Interviewer: The target is a Sel1 repeat family protein from a Gammaproteobacteria bacterium.

Target sequence: MQLKALLFLSSISYSLWVTAGLTEREKDDFVYDLSLATQGIMVSQFNTGVNYYLGIGIHRDMEKSVYWHQEASKQGHSKAPFNLALIFARGNEVPKDLKLSMNYLDLAAERGNEEALSFLKQIKENQTDDKELLQSLDELCCPQPLLHQKVYEIEK

Starting minibinder sequence: MKLTRKERLRLIMKRNIEKFAEGAEKYHKEEGKGLIVDELFLRYFEETGNEDYEEVKEIVEEEE

This is the structural model for those sequences.
Amino acid sequence: MQLKALLFLSSISYSLWVTAGLTEREKDDFVYDLSLATQGIMVSQFNTGVNYYLGIGIHRDMEKSVYWHQEASKQGHSKAPFNLALIFARGNEVPKDLKLSMNYLDLAAERGNEEALSFLKQIKENQTDDKELLQSLDELCCPQPLLHQKVYEIEK
Amino acid sequence: MKLTRKERLRLIMKRNIEKFAEGAEKYHKEEGKGLIVDELFLRYFEETGNEDYEEVKEIVEEEE
């Protein structure tokens, strides 16, 4: 009985510690990126947009995700318009807008975004009406995880 | 265990992360410039009467 209680308490403490550590790291990363994003650092503007999209280190907020992705896109970021295409195609917590989604997808492709180029080719080869377009856009995956943002290791 | 001034500011930022983000984004929209994080923190916390304003001010004013 006492041994089970000790193992149970130890398991709870470990879970809380691990969760708090991951949460603190996510908050640290969010503060870092937002600070640089306000200074106009394009990669950090993109990362901030992704953090709001996924709720990493901050409460999920799609309007703020759009804002920061748009700031990065204004500076020529190639992945930011791809993520904007996803956001407007799905319409989660922002108005769905397929015309705007396609415009951003075209912009991402113009900037050499491989995912945008691939999806545009697929859509053009299989598109026959708006329903098939919606299905193709709905199959666009989420933005890459925060770990793909290894720019935190690069000194400016 | 002694924390640096920078580390203490980051702890306050993290426990106020929503307010930090709100202030930083407000000033970015209004001014469009890269603002120094400590200035954003002080301005918004003073402006909104955040309970941590005095602690942030004290840390920023400390001698090294």

Designer: All structures and binding effects here are computed rather than measured.

Interviewer: The first mutant changes the binder's arginine 10 to tyrosine and phenylalanine 20 to leucine. Arg10 forms a salt bridge with the target's Asp28, and Phe20 rests against its Val31 and Leu34. What happens?

Designer: Predicted binding is weaker. Tyr10 hydrogen-bonds to Asp28 but has no charge to pair with it, and Leu20 keeps Val31 but loses Leu34. Either loss could be responsible.

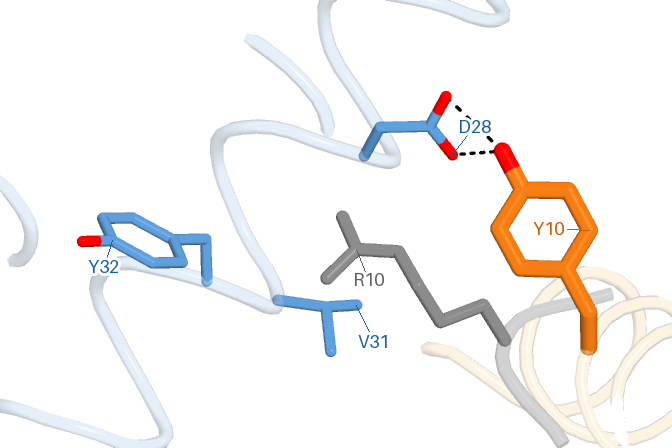
Arginine 10 to tyrosine near the target's Asp28, Val31 and Tyr32, with the old side chain gray, the new one orange and target residues blue. These views use one predicted model apiece and draw its polar contacts as dashes; only those that persist from model to model count as bonds in the text.

Interviewer: What about glutamate 18 to aspartate? Glu18 lies against the target's Ile58 and hydrogen-bonds to the backbone of His59.

Designer: Predicted affinity is about the same, so we keep the starting design. The shorter Asp18 hardly reaches either residue, which suggests those contacts contribute little.

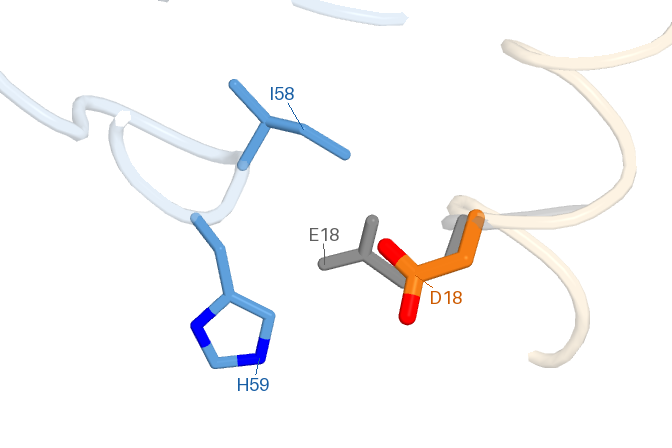
Glutamate 18 to aspartate beside the target's Ile58 and His59.

Interviewer: And histidine 28 to isoleucine? In the binder's second helix, His28 touches the target's Thr38, Trp68 and Glu71 and hydrogen-bonds to Tyr67.

Designer: That is expected to hurt badly, and no reliable bound structure emerges. A flat, polar ring probably suits this partly aromatic pocket better than a branched hydrocarbon that cannot hydrogen-bond.

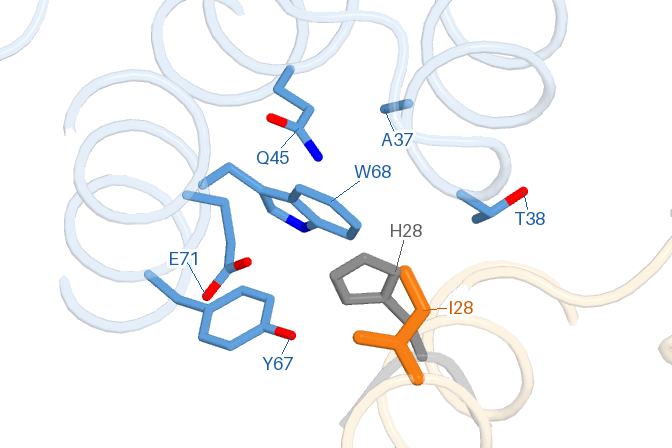
Histidine 28 to isoleucine among the target's Thr38, Tyr67, Trp68 and Glu71.

Interviewer: Next is alanine 21 to proline, in the same helix, where Ala21 meets the target's Phe30.

Designer: Predicted binding is far weaker, with the binder's placement uncertain. Proline lacks the amide hydrogen that a helix needs, so it may distort this one as well as crowd the target.

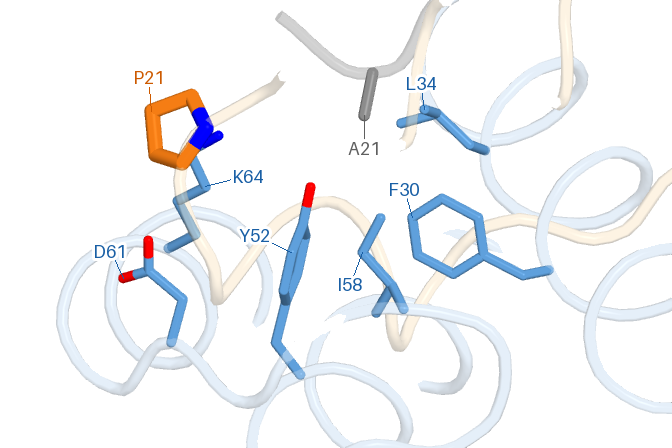
Alanine 21 to proline, overlaid on the earlier pose near the target's Phe30, Leu34 and Ile58.

Interviewer: Suppose phenylalanine 20 goes to threonine and alanine 21 to glutamate. Together, the old residues cover the target's Phe30, Val31 and Leu34.

Designer: The mutant is far inferior by the computed score and has no dependable docked arrangement. Both changes bring polar groups to an oily patch, a likely cost, though I cannot separate their effects.

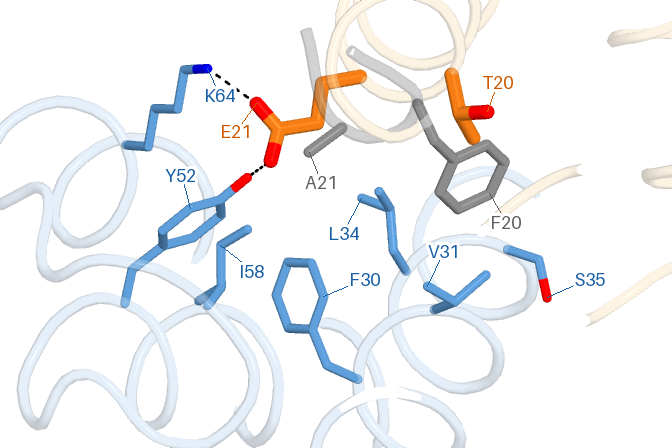
Phenylalanine 20 to threonine and alanine 21 to glutamate by the target's Phe30, Val31 and Leu34.

Interviewer: How about isoleucine 36 to proline? Ile36 is in a binder loop, without lasting contact with the target.

Designer: Predicted affinity is higher, and this becomes the best design so far. Pro36 makes no steady contact either, so contacts do not explain the gain. Proline may stiffen the loop.

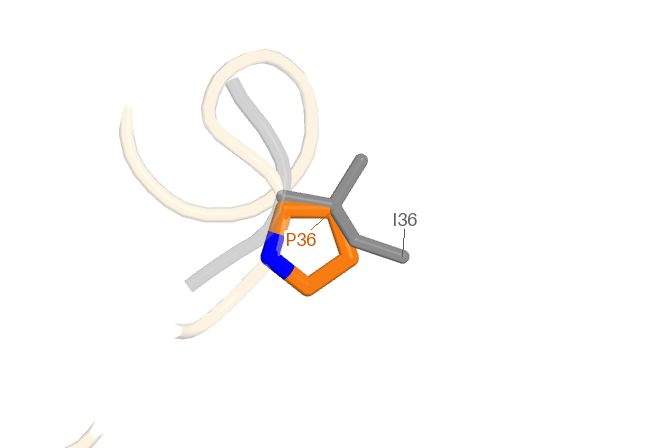
Isoleucine 36 to proline, with no target residue close enough to draw.

Interviewer: On that design, take arginine 10 to tyrosine and lysine 14 to glutamine, both in the first helix. Arg10 now only grazes the target's Asp28, Val31 and Tyr32. Lys14 forms salt bridges with its Glu24 and Asp28 and leans on Lys27.

Designer: The pair is expected to hurt. Tyr10 rests on Asp28, while Gln14 keeps only Lys27. Removing positive charge opposite an acidic patch is the likely cause, though neither change appears alone.

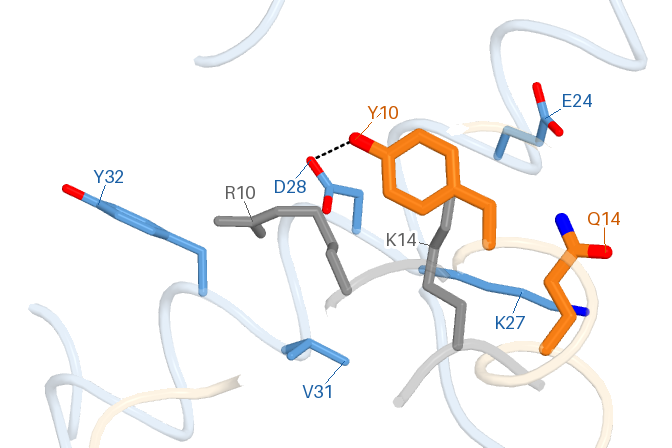
Arginine 10 to tyrosine and lysine 14 to glutamine facing the target's Glu24, Lys27 and Asp28.

Interviewer: Then phenylalanine 20 to asparagine, with glutamate 25 to arginine? On the target, Phe20 covers Val31 and Leu34. Glu25 touches Leu34, hydrogen-bonds to Tyr52 and Trp68, and forms a salt bridge with Lys64.

Designer: Predicted affinity is much lower, and the complex has no trustworthy pose. Arg25 would put a positive charge beside Lys64, and Asn20 a polar amide on hydrophobic surface. Both are plausible causes.

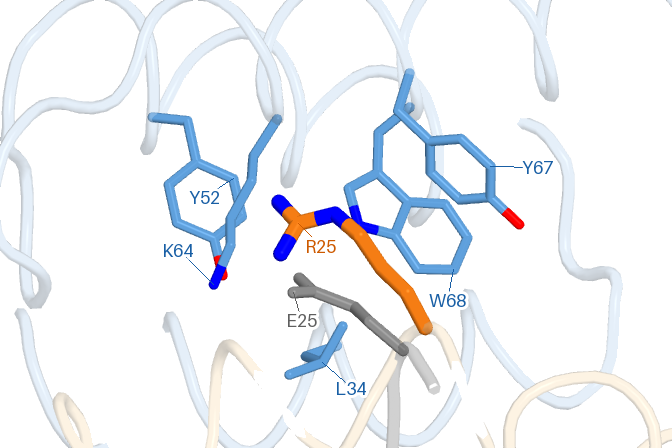
Glutamate 25 to arginine, overlaid on the earlier pose near the target's Tyr52, Lys64 and Trp68.

Interviewer: Consider isoleucine 17 to leucine with histidine 28 to valine. Ile17 nestles among the target's Lys27, Phe30, Val31 and Ile58, and His28 sits in the pocket by Tyr67.

Designer: By the computed score, this is far inferior. Leu17 retains only Phe30 and Ile58, and Val28 only Thr38 and Trp68, without the hydrogen bond. Phe20 also loses Val31, and Glu25 loses Leu34, so the helix seems to fit less closely overall.

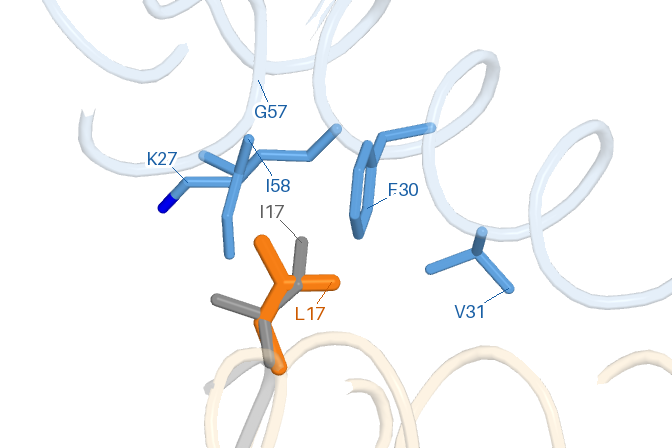
Isoleucine 17 to leucine among the target's Lys27, Phe30, Val31 and Ile58.

Interviewer: What if histidine 28 to valine comes with glycine 34 to asparagine? His28 has its Tyr67 hydrogen bond, and Gly34, in the binder's loop, just brushes the target's Thr38 and Gln39.

Designer: Predicted binding is weaker. Asn34 settles against Thr38 and Gln39, but Val28 touches only Thr38, and Glu25 loses Leu34. The new loop contacts apparently cannot make up for the vacated pocket.

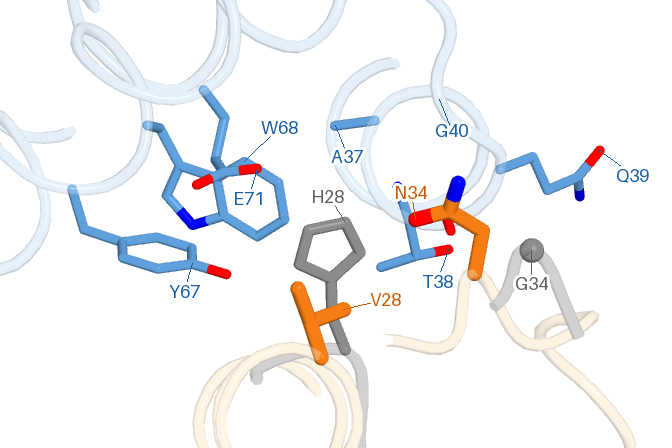
Histidine 28 to valine and glycine 34 to asparagine near the target's Thr38, Gln39, Tyr67 and Trp68.

Interviewer: And phenylalanine 20 to glycine alone, where the ring lies over the target's Val31 and Leu34?

Designer: Predicted affinity is far lower, with no convincing bound pose. Glycine offers no side chain to bury against that patch, and it may loosen the helix too.

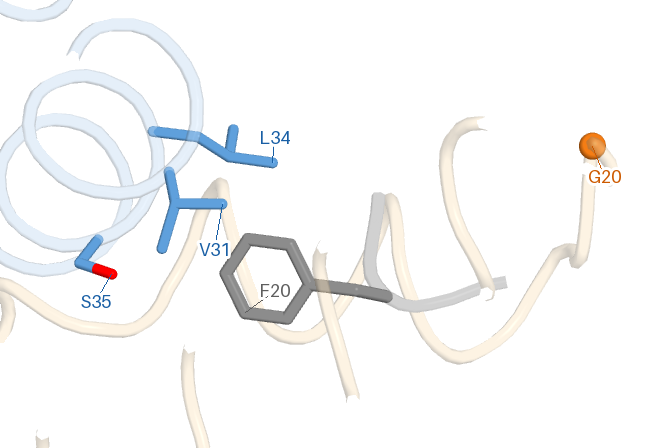
Phenylalanine 20 to glycine, overlaid on the earlier pose by the target's Val31, Leu34 and Ser35.

Interviewer: How does alanine 21 to isoleucine fare against the target's Phe30?

Designer: It is expected to hurt greatly, and the docking is again uncertain. Isoleucine is hydrophobic, so polarity is not the issue. Taken with the proline and glutamate mutants, it suggests there is room for little more than a methyl group.

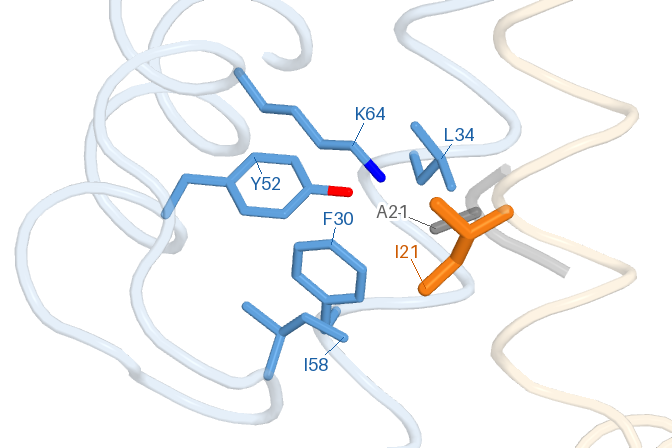
Alanine 21 to isoleucine near the target's Phe30, Leu34, Tyr52 and Ile58.

Interviewer: Now histidine 28 to lysine and glycine 34 to aspartate. His28 fills its pocket, and Gly34 skims the target's Thr38 and Gln39.

Designer: Predicted binding is much weaker, and no pose is reliable. Lysine might seem a match for the target's Glu71, but a flexible chain probably cannot replace the ring against Tyr67 and Trp68. Asp34 may share the blame.

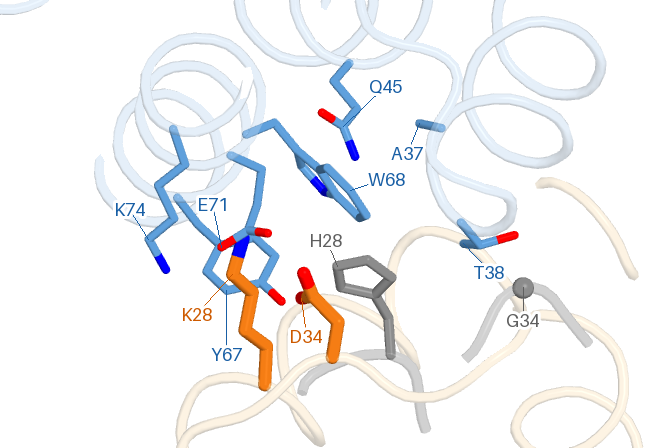
Histidine 28 to lysine and glycine 34 to aspartate, overlaid on the earlier pose near the target's Thr38, Tyr67, Trp68 and Glu71.

Interviewer: What about glutamate 31 to tyrosine in the binder's second helix, with phenylalanine 45 to leucine in its third? Neither old residue steadily touches the target.

Designer: This is superior by the computed score, and both changes enter the best design so far. The new residues make no steady contact either, but others shift. Glu25 gains the target's Tyr67 and Lys33 gains Gln39, while Glu18 leaves Ile58 and Glu25 gives up Leu34 and its hydrogen bond to Tyr52. The binder may sit a little differently, but these exchanges offer no clear explanation.

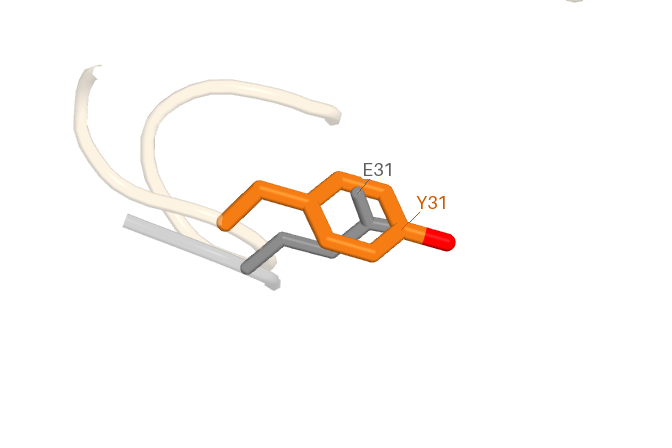
Glutamate 31 to tyrosine, with no target residue close enough to draw.

Interviewer: From there, alanine 24 goes to glycine and leucine 40 to isoleucine. Ala24 touches the target's Leu34, and Leu40, in the binder's third helix, touches Thr38.

Designer: Predicted binding is stronger, so both carry forward into the best design so far. Gly24 only grazes Thr38 and Trp68, and Ile40 only grazes Thr38 and Gln39. Lighter contacts do not obviously explain a gain. Perhaps the helices settle closer to the target, but neither change can take the credit alone.

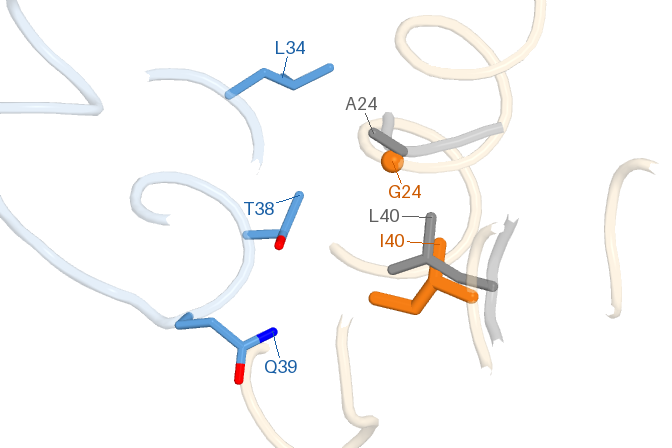
Alanine 24 to glycine and leucine 40 to isoleucine near the target's Leu34, Thr38 and Gln39.

Interviewer: And phenylalanine 20 to valine? Phe20 now spans the target's Val31, Leu34 and Ser35.

Designer: Predicted affinity is lower. Val20 scarcely reaches Leu34, and the binder's Met13 loses Val31. In the loop, Gly34 and Leu35 gain backbone hydrogen bonds with Thr38 and Pro36 meets Gln39, while Leu35 loses its bond to Gln39. Valine is hydrophobic but seems too short for this patch.

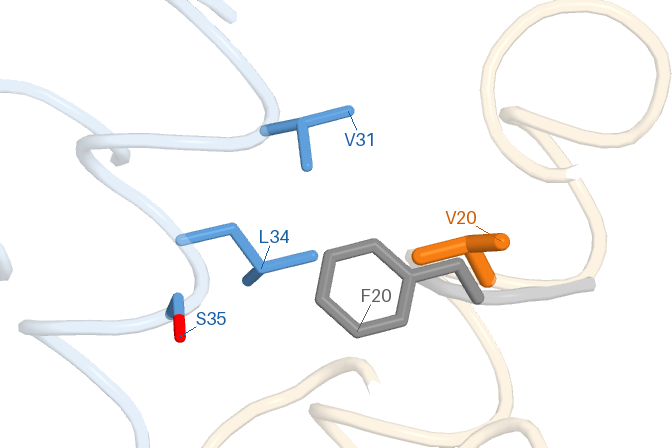
Phenylalanine 20 to valine opposite the target's Val31, Leu34 and Ser35.

Interviewer: Which design is best overall?

Designer: The one carrying alanine 24 to glycine, glutamate 31 to tyrosine, isoleucine 36 to proline, leucine 40 to isoleucine and phenylalanine 45 to leucine. Its predicted binding is far stronger than the starting design's, and its interface is modelled with confidence.

Final sequence: MKLTRKERLRLIMKRNIEKFAEGGEKYHKEYGKGLPVDEIFLRYLEETGNEDYEEVKEIVEEEE

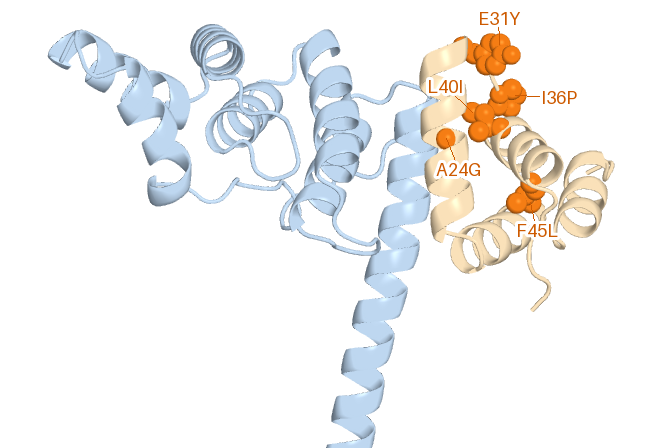
The whole final complex, with the target pale blue, the binder pale orange and side chains that differ from the start as orange spheres.

Interviewer: So what does this target want from a binder?

Designer: The predictions favor a helix that presents a large hydrophobic side chain, Phe20, to the target's Val31 and Leu34, a small Ala21 to its Phe30, and the hydrogen-bonding ring of His28 to its Tyr67 and Trp68 pocket. Single changes support each of these. On evidence from paired changes, they also favor keeping the binder's branched Ile17 on the hydrophobic patch, positive Lys14 opposite the target's Glu24 and Asp28, and negative Glu25 opposite its Lys64.

They argue against shrinking position 20, putting bulk or proline at 21, replacing the histidine at 28, and removing or reversing those charges. Position 18 tolerates a shorter acid. The predicted gains come from the edge of the interface or away from it, with the central side chains left intact.